DjlA is a bacterial co-chaperone that works with the chaperone DnaK. The target here was the N-terminal domain-containing DjlA protein from Roseobacteraceae, and the sequence used may be one domain of it. The binder was a small designed protein of 80 residues. The structures and effects described here came from computational prediction, not from measurement, and real binding may differ.

Target sequence: MGSIVQTALTLEDKRAGREHRESLVAFFVKSRQHEAWPEDKASDDPQFVLAIPLLVIAGSNSPGERDVDQLVQLLKISPIFRGYPEDELQSLIHDCVQAKSEMNVEQTCANVSESLSLPLRETALSLAMQVVLIDGSYDEIEHDKLFEIAMALGIESDRFLHMFEVLVILHRTLD

Starting binder, the first parent sequence: SAEEKLKKMALEFTKESSNAEEFRKIVKENRDELIRAFKENGGEEEYGEFDSDEELFKAIFYFMDKVYTRVYITNLIKNR

Predicted complex (target, then binder):
């Protein structure tokens, strides 16, 4: 069993005096982990894959302007969610968009890492990367959050770059 | 400030690097210089003391890597 939740303190953590705080997204995902999933939920609970893209959705600079149906369709491209109840995804995304509470990225990622294997943590991060890319802008704040998520999930920066590069390639225009 | 100095050094190392592997190598080769720059620019006043230089360098490395990846991805998106 790897050190899935082990993270070093960053300069940002020291400045903030951060230790721990539960986020609404992490609490919300935990309360939903017993929803009826069509298939086996062994050690890798697919509901925790949602937590990471939902974390990005909830922390958006313009959370009330997102098209919930568009976000549902983005998530459902992944085979993991092909059988996930669409109305449940809509409800979860809507709640995240309406949430005004501060996110606890570190605690959410620690909870997710206890539930997901590294390959599934990579899937979750890639979905979050796609959410960022469909927004059409990418600034320092969004980068810092996504990088923090990746490191807290135990995904190395080389892997982060490779994953993000491939997704940027996927989203190229014809111009 | 220590943060501003580290960001400046990260940008300079980025210009000297062809890729992420080379960037990280340069950061590791400059460990002592980065720790010194951090401390000489008020880093301990700004962030408090770290348990060891090893823990401090892990935090510095994280910061340097974050700056590099932001520059790389931002340029990649700009050119998509």
């Amino acid at each position: 069993m790897g050190s899935i939740v082990q993270t070093a303190l960053t300069l940002e953590d020291k400045r903030a005096g951060r230790e721990h705080r539960e986020s609404l997204v992490a609490f919300f995902v935990k309360s939903r982990q017993h929803e009826a999933w069509p298939e086996d939920k062994a050690s890798d609970d697919p509901q925790f894959v949602l937590a990471i893209p939902l974390l990005v959705i909830a922390g958006s600079n313009s959370p009330g302007e997102r098209d919930v149906d568009q976000l549902v369709q983005l998530l459902k491209i992944s085979p993991i969610f092909r059988g996930y109840p669409e109305d449940e995804l809509q409800s979860l995304i809507h709640d995240c968009v309406q949430a005004k509470s501060e996110m606890n990225v570190e605690q959410t990622c620690a909870n997710v890492s206890e539930s997901l294997s590294l390959p599934l943590r990579e899937t979750a991060l890639s979905l979050a990367m796609q959410v960022v890319l469909i927004d059409g802008s990418y600034d320092e704040i969004e980068h810092d959050k996504l990088f923090e998520i990746a490191m807290a999930l135990g995904i190395e920066s080389d892997r982060f770059l490779h994953m993000f590069e491939v997704l940027v390639i996927l989203h190229r225009t014809l111009d | 400030s220590a943060e501003e100095k580290l960001k400046k050094m990260a940008l300079e190392f980025t210009k000297e690097s062809s890729n992420a592997e080379e960037f990280r190598k340069i950061v590791k080769e400059n460990r002592d210089e980065l720790i010194r720059a951090f401390k000489e620019n008020g880093g301990e006043e700004e962030y408090g003391e770290f348990d060891s230089d090893e823990e401090l360098f892990k935090a510095i490395f994280y910061f340097m890597d974050k700056v590099y990846t932001r520059v790389y991805i931002t340029n990649l998106i700009k050119n998509r």

The site on the target was built mainly from helices. Its greasy part included Leu24, Val25, Phe28, Phe147, Met151, Phe160, Leu161, Phe164 and Val168. Acidic residues were interspersed among these, namely Glu140, Asp144, Glu148, Asp158 and Glu165, and the basic residues Arg21, Arg32 and Arg172 lay toward the edges.

The starting binder met this surface mostly through its helix 4. In the model, Tyr62, Ile73, Leu76 and Ile77 covered greasy target residues, while Lys66 and Arg70 formed salt bridges with target Asp144 and Glu140. From helix 2, Arg24 paired with target Asp158.

Variant 1: E49H + Y62F

The E49H + Y62F variant scored about level with the parent sequence, which was kept. Position 49, in a loop, had no lasting contact with the target before or after the mutation. On helix 4, Tyr62 had rested against target Phe147 and Met151; Phe62 held both and added Glu148. The modelled pose also moved, and binder Lys66 gained a salt bridge with Glu148. Phenylalanine kept the aromatic ring, which probably explains why losing the hydroxyl was tolerated.

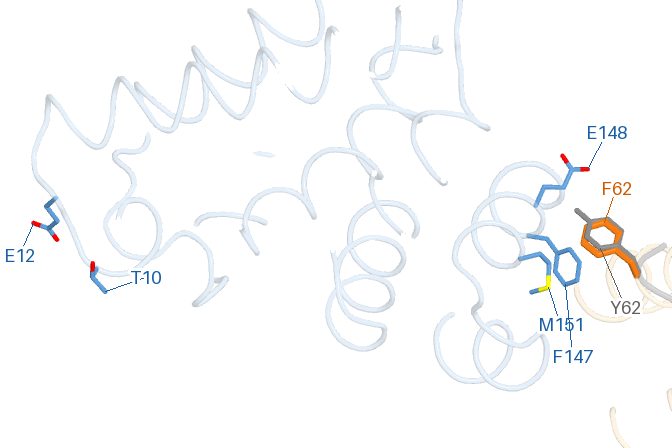
Close-up of Y62F near target Phe147, Glu148 and Met151, with the old side chain in gray, the new one in orange and the target's residues in blue. Here and below, any dashes link polar atoms that lie close in one sampled model; only those that persist from model to model count as bonds in the text.

Variant 2: Y47I + R70Q

Y47I + R70Q was predicted to be tolerated, with a score close to that of the parent sequence, which stayed in place. Tyr47 on helix 3 made no lasting target contact, and neither did Ile47. On helix 4, Arg70 had lain against target Glu140 and His143, with a salt bridge to Glu140. Gln70 lost that charge pairing but stayed against both residues, and the hydrogen bond from its backbone to His143 survived. A polar side chain of fair length was apparently enough here.

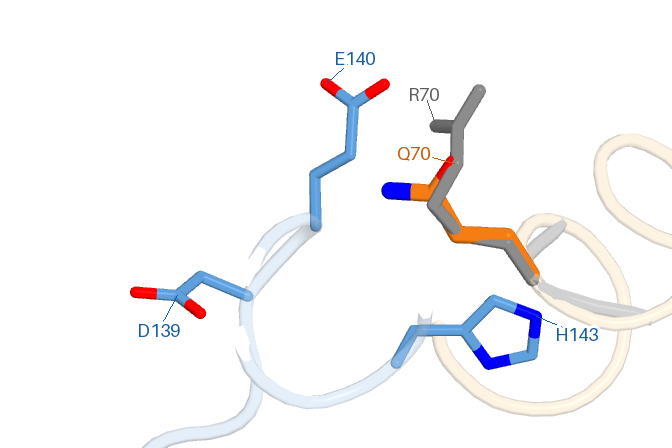
Close-up of R70Q beside target Asp139, Glu140 and His143.

Variant 3: A59G + T69Y

The A59G + T69Y variant scored below the parent sequence and was not carried forward. Ala59, on helix 4, had no lasting contact, and Gly59 only brushed target Ile4. Thr69, further along the helix, had hydrogen-bonded to target His143 and rested against Phe147 and Leu161. The bulkier Tyr69 kept the two greasy neighbors, reached Ser157 and hydrogen-bonded to Asp158, but lost the bond to His143. Binder Ile77 also came away from Val168. The lost His143 bond may have contributed, although the two mutations were not separated.

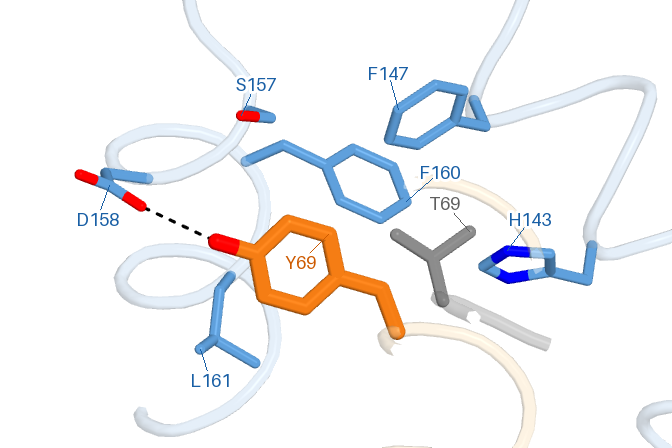
Close-up of T69Y among target His143, Phe147, Ser157, Asp158, Phe160 and Leu161.

Variant 4: E3I + R70Q

Little separated E3I + R70Q from the parent sequence in predicted score, and the parent was retained. Glu3 on helix 1 had made no lasting contact, whereas Ile3 settled against target Leu11. At position 70, the change repeated what was seen before: the salt bridge to target Glu140 disappeared, while the contacts with Glu140 and His143 and the backbone hydrogen bond remained. The new greasy contact at position 3 brought no clear predicted gain.

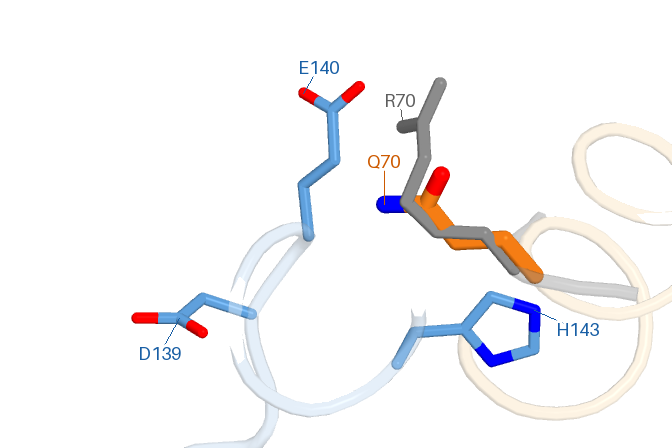
Close-up of R70Q from the variant with E3I, beside target Asp139, Glu140 and His143.

Variant 5: E46Q + A59D

The paired mutations E46Q + A59D left the score essentially unchanged, so the parent sequence stood. Position 46 lies on helix 3 and position 59 on helix 4. Neither had a lasting target contact before the change, and neither gained one. The neutral outcome fits side chains that sat outside the modelled interface.

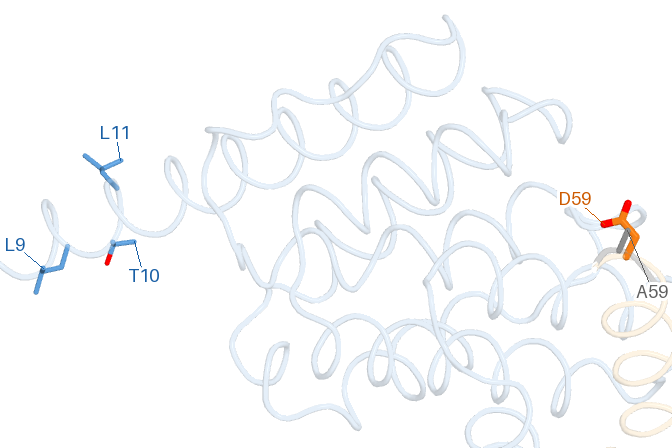
Close-up of A59D, with target Leu9, Thr10 and Leu11 nearby.

Variant 6: K66E + R80M

K66E + R80M was predicted to be strongly damaging, and the parent sequence was kept. Lys66, on helix 4, had formed a salt bridge with target Asp144, lain along Phe147 and offered a backbone hydrogen bond to His143. Arg80, in the end loop, had rested against Val168 and Arg172. The model gave no dependable placement for this variant, so its new contacts cannot be described. A likely factor was repulsion between Glu66 and the acidic Asp144, though R80M was changed at the same time.

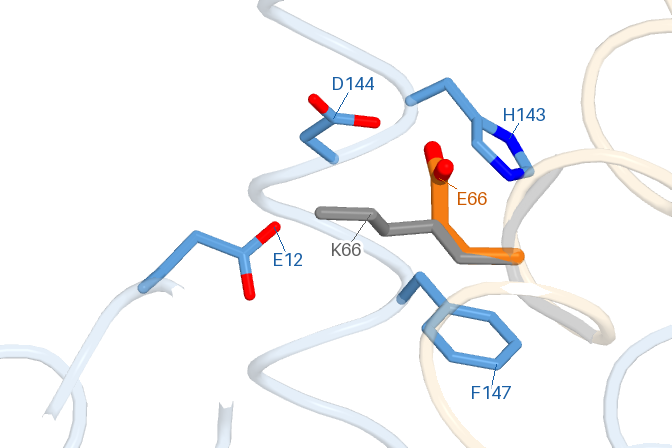
Close-up of K66E, laid onto the earlier design's pose, near target Glu12, His143, Asp144 and Phe147.

Variant 7: K66Y + T69L

The K66Y + T69L variant scored below the parent sequence, which remained the reference. Tyr66 kept much of the old role: it stayed against target Asp144 and Phe147, added His143, and exchanged the salt bridge with Asp144 for a hydrogen bond. Leu69 retained only Leu161, losing Phe147 and the hydrogen bond to His143. The pose moved, bringing binder Phe63 onto target Leu24 but costing Ile77 its contact with Val168. As leucine cannot hydrogen-bond through its side chain, the loss at position 69 may have mattered.

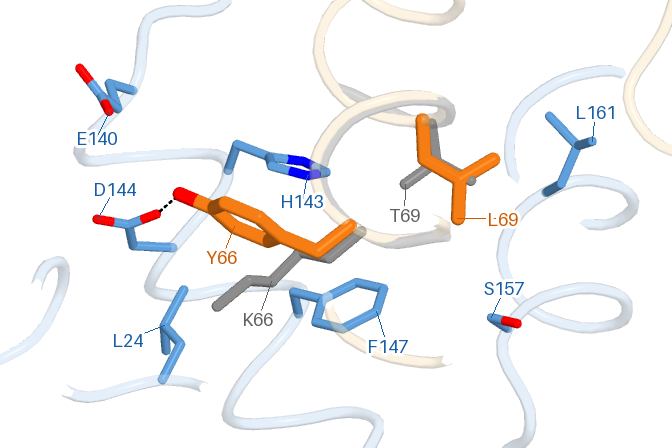
Close-up of K66Y and T69L, with the old binder laid onto the new pose, near target Leu24, Glu140, His143, Asp144, Phe147, Ser157 and Leu161.

Variant 8: Y62L + K66I

Y62L + K66I was also predicted to be damaging, and the parent sequence was unchanged. Tyr62 had rested firmly on target Phe147 and Met151; Leu62 only grazed them, along with Ala8. Ile66 kept Phe147 and the backbone hydrogen bond to His143 and touched Ile4, but lost Asp144 altogether. Losing the aromatic ring at position 62 may have weakened the fit, although this variant could not separate that from the change at position 66.

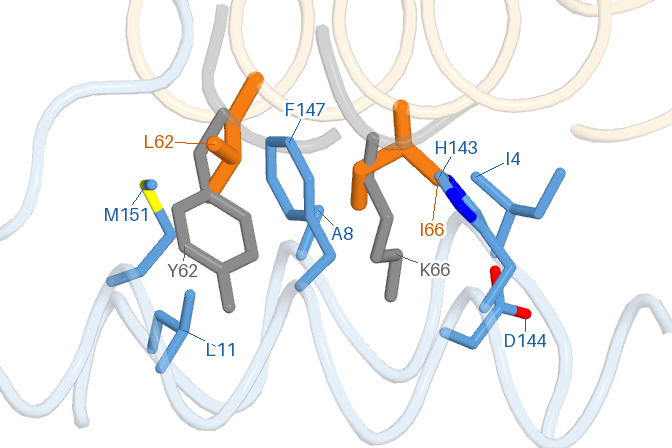
Close-up of K66I and Y62L near target Ile4, Ala8, Leu11, His143, Asp144, Phe147 and Met151.

Variant 9: K66R + R80I

With K66R + R80I the predicted score rose above that of the parent sequence, and this variant became the new parent. Arg66 reproduced the contacts of Lys66: the salt bridge with target Asp144, the contact with Phe147 and the backbone hydrogen bond to His143. Ile80 made no lasting contact, giving up Val168 and Arg172, and binder Ile77 lost Leu133. The contacts alone therefore do not explain the gain. One possibility is relief from placing Arg80 beside the like-charged Arg172.

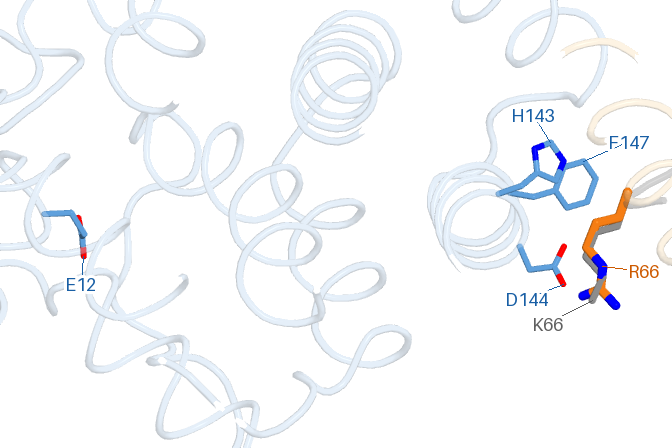
Close-up of K66R near target Glu12, His143, Asp144 and Phe147.

Variant 10: A20K + R70A

A20K + R70A scored about the same as the new parent sequence, which was kept. On helix 2, Ala20 had only grazed target Asp158 and Leu161; Lys20 formed a salt bridge with Asp158 and hydrogen bonds with Ser157. Ala70 kept His143 but lost Glu140, and the backbone hydrogen bond from binder Arg66 to His143 also went. New contacts on one helix and lost ones on another may have offset each other.

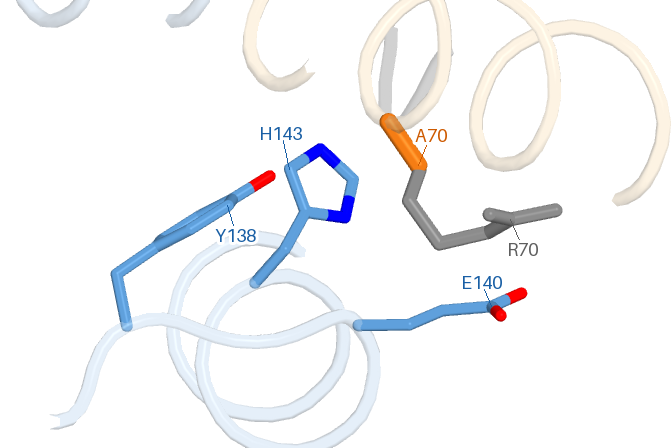
Close-up of R70A near target Tyr138, Glu140 and His143.

Variant 11: F23Y + D65Q

F23Y + D65Q was predicted to be advantageous, and it replaced the parent sequence. Position 23, on helix 2, made no lasting contact with either residue. On helix 4, Asp65 had touched target Phe147 and hydrogen-bonded to Ser157; Gln65 kept the bond but not the Phe147 contact. Elsewhere, binder Arg70 gained a salt bridge with Asp144 and Ile73 reached His143, while Arg66 lost its backbone bond to His143. Removing a negative charge from the binder near an acidic surface may have helped, but the two mutations were not tested apart.

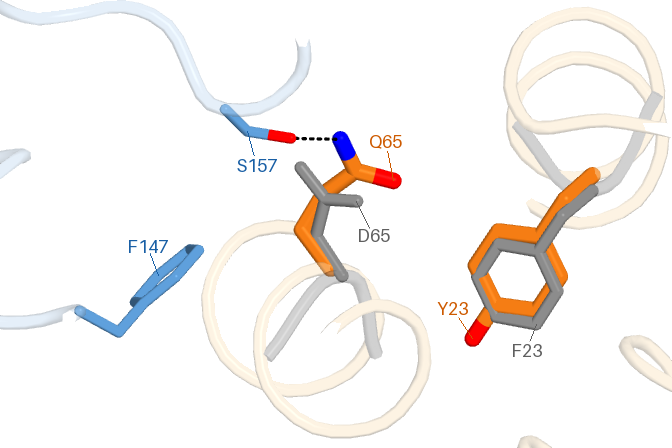
Close-up of D65Q and F23Y, with target Phe147 and Ser157.

Variant 12: E21L + I80R

The E21L + I80R variant scored below the parent sequence and was set aside. Position 21, on helix 2, had no lasting target contact with either side chain. Arg80 returned to the end loop and hydrogen-bonded to target Thr173, whereas Ile80 had touched nothing steadily. Binder Ile73 lost its contact with His143. The added bond evidently did not compensate, and the return of a positive charge near target Arg172 may have been unfavorable.

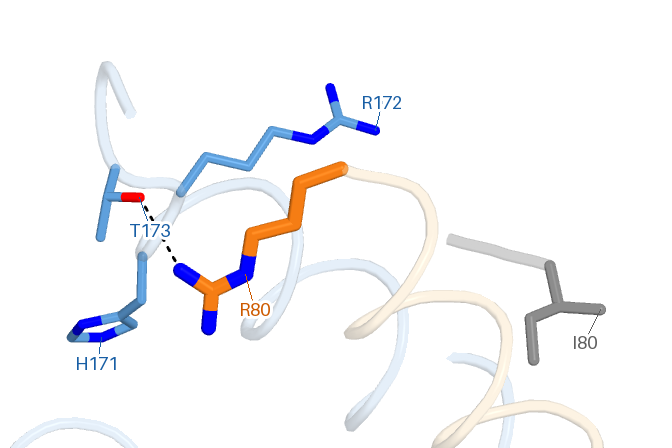
Close-up of I80R, with the old binder laid onto the new pose, near target His171, Arg172 and Thr173.

Variant 13: R24M + I80R

R24M + I80R was predicted to be damaging as well, so the parent sequence held. Arg24 on helix 2 had formed a salt bridge with target Asp158; Met24 still touched that residue but could not pair with its charge. Arg80 now lay against Arg172. Binder Gln65 and Tyr68 gained contacts with Ser157 and Leu161, while Lys7 lost its salt bridge with Glu140 and Ile73 lost His143. Like charges at Arg80 and Arg172 offer one plausible reason, shared with the other variant that carried I80R.

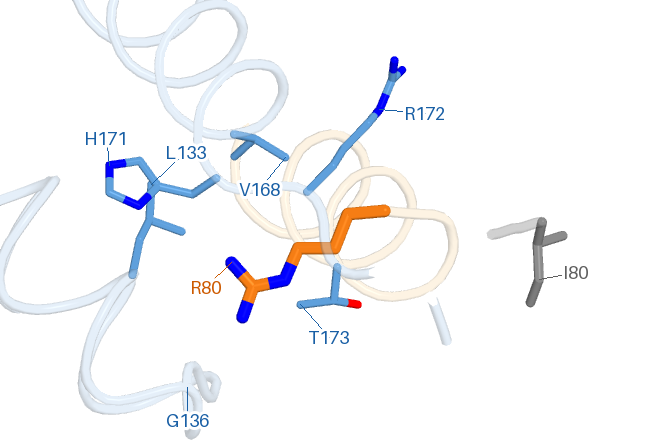
Close-up of I80R from the variant with R24M, with the old binder laid onto the new pose, near target Leu133, Gly136, Val168, His171, Arg172 and Thr173.

Variant 14: R24M + K78E

The score barely moved with R24M + K78E, and the parent sequence was retained. Met24 again lost the salt bridge with target Asp158, this time only grazing it. Position 78, late in helix 4, had no lasting contact before or after. Binder Lys7 also lost its salt bridge with Glu140. The model thus tolerated the loss of both charge pairings in this combination, for reasons the contacts do not show.

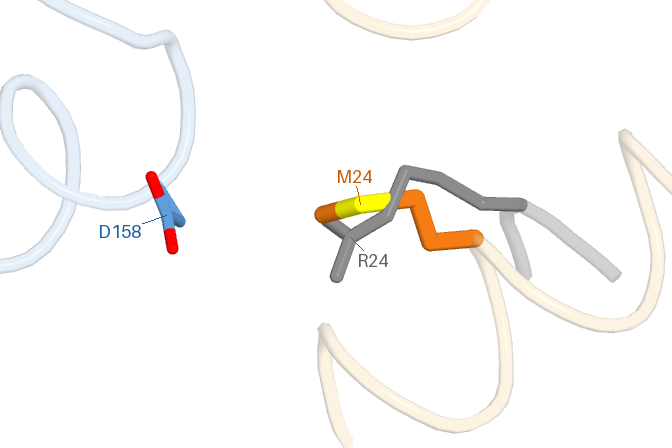
Close-up of R24M near target Asp158.

Variant 15: R66M + R70Q

R66M + R70Q scored above the parent sequence and became the new parent. Arg66 had paired with target Asp144 and lain against Phe147. Met66 gave up the salt bridge, kept contact with both and added Leu24. Gln70 lost the salt bridges to Glu140 and Asp144 but hydrogen-bonded to Asp144 and kept its backbone bond to His143. The pose moved: binder Phe63 gained Leu24, while Tyr62 lost Phe147 and Lys7 lost Glu140. Methionine's long, greasy side chain probably suited Phe147 and Leu24, though the pairing with R70Q leaves its share uncertain.

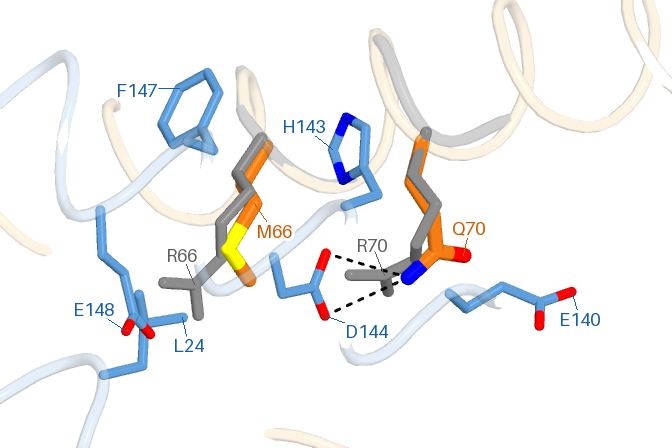
Close-up of R70Q and R66M, with the old binder laid onto the new pose, near target Leu24, Glu140, His143, Asp144, Phe147 and Glu148.

Variant 16: E3N + E55A

E3N + E55A fell below the parent sequence in predicted score and was not kept. Glu3 on helix 1 had only grazed target Leu24 and Val25, and Asn3 lost even that. At the start of helix 4, Glu55 had formed a salt bridge with Arg32, which Ala55 could not make. Binder Phe63 also lost Leu24 and Gln70 its bond to Asp144, although Lys7 regained Glu140. Loss of the charge pairing with Arg32 was a likely contributor.

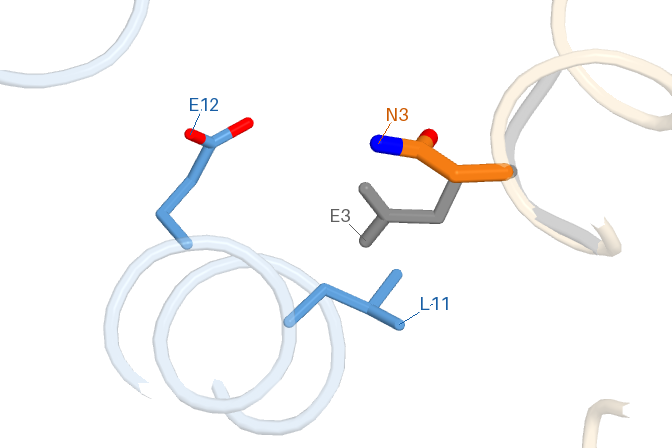
Close-up of E3N, with the old binder laid onto the new pose, near target Leu11 and Glu12.

Variant 17: Y47Q + E55T

Y47Q + E55T was predicted to be severely damaging, and the parent sequence was left unchanged. By this stage Tyr47, on helix 3, rested against target Arg21, Glu22 and Val25, contacts absent from the starting model. Gln47 had no lasting contact. Thr55 lost the salt bridge with Arg32 and only grazed Val29, and the pose moved. Losing an aromatic contact and a charge pairing together plausibly accounts for the large drop, but their shares cannot be divided.

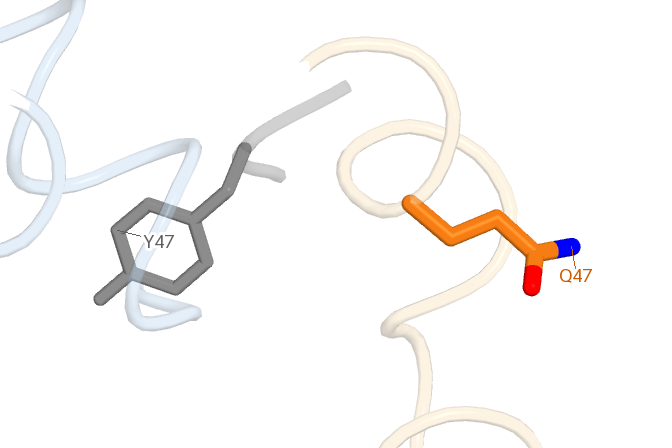
Close-up of Y47Q, with the old binder laid onto the new pose and no target residue close enough to be drawn.

The final design

The best design overall was the R66M + R70Q variant, which also carried F23Y, D65Q and R80I from earlier rounds. It was predicted to be far better than the starting binder.

Final binder: SAEEKLKKMALEFTKESSNAEEYRKIVKENRDELIRAFKENGGEEEYGEFDSDEELFKAIFYFMQMVYTQVYITNLIKNI

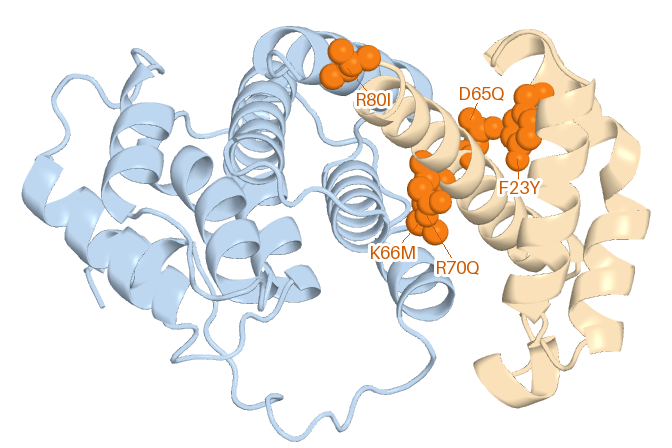
The whole final complex, with the target in pale blue, the binder in pale orange and the side chains that differ from the start as orange spheres.

What this target wants from a binder

The predictions favored a largely greasy helix 4 with polar groups at chosen points. Ile73, Leu76 and Ile77, never mutated here, covered target Tyr138, Leu161, Phe164 and Val168. Position 62 appeared to want an aromatic ring: phenylalanine was tolerated, while leucine appeared in a losing pair. Threonine looked best at 69, since both replacements lost its hydrogen bond to His143 and scored lower, each alongside another mutation.

Position 66 faced both Asp144 and greasy Phe147. Arginine and later methionine appeared in winning pairs; glutamate, tyrosine and isoleucine appeared in losing ones. A long, flexible side chain without negative charge is the safest reading. Position 70 was forgiving, with glutamine tolerated twice and then part of a gain. Glutamine at 65 also came with a gain.

Toward the edges, the predictions favored keeping Glu55 to pair with Arg32 and, in the final pose, Tyr47 against Arg21, Glu22 and Val25. Arg24 paired with Asp158 but seemed less essential. The main things to avoid were a negative charge at 66 and, less certainly, an arginine at 80 near Arg172. Because every variant carried two mutations, these lessons remain tentative.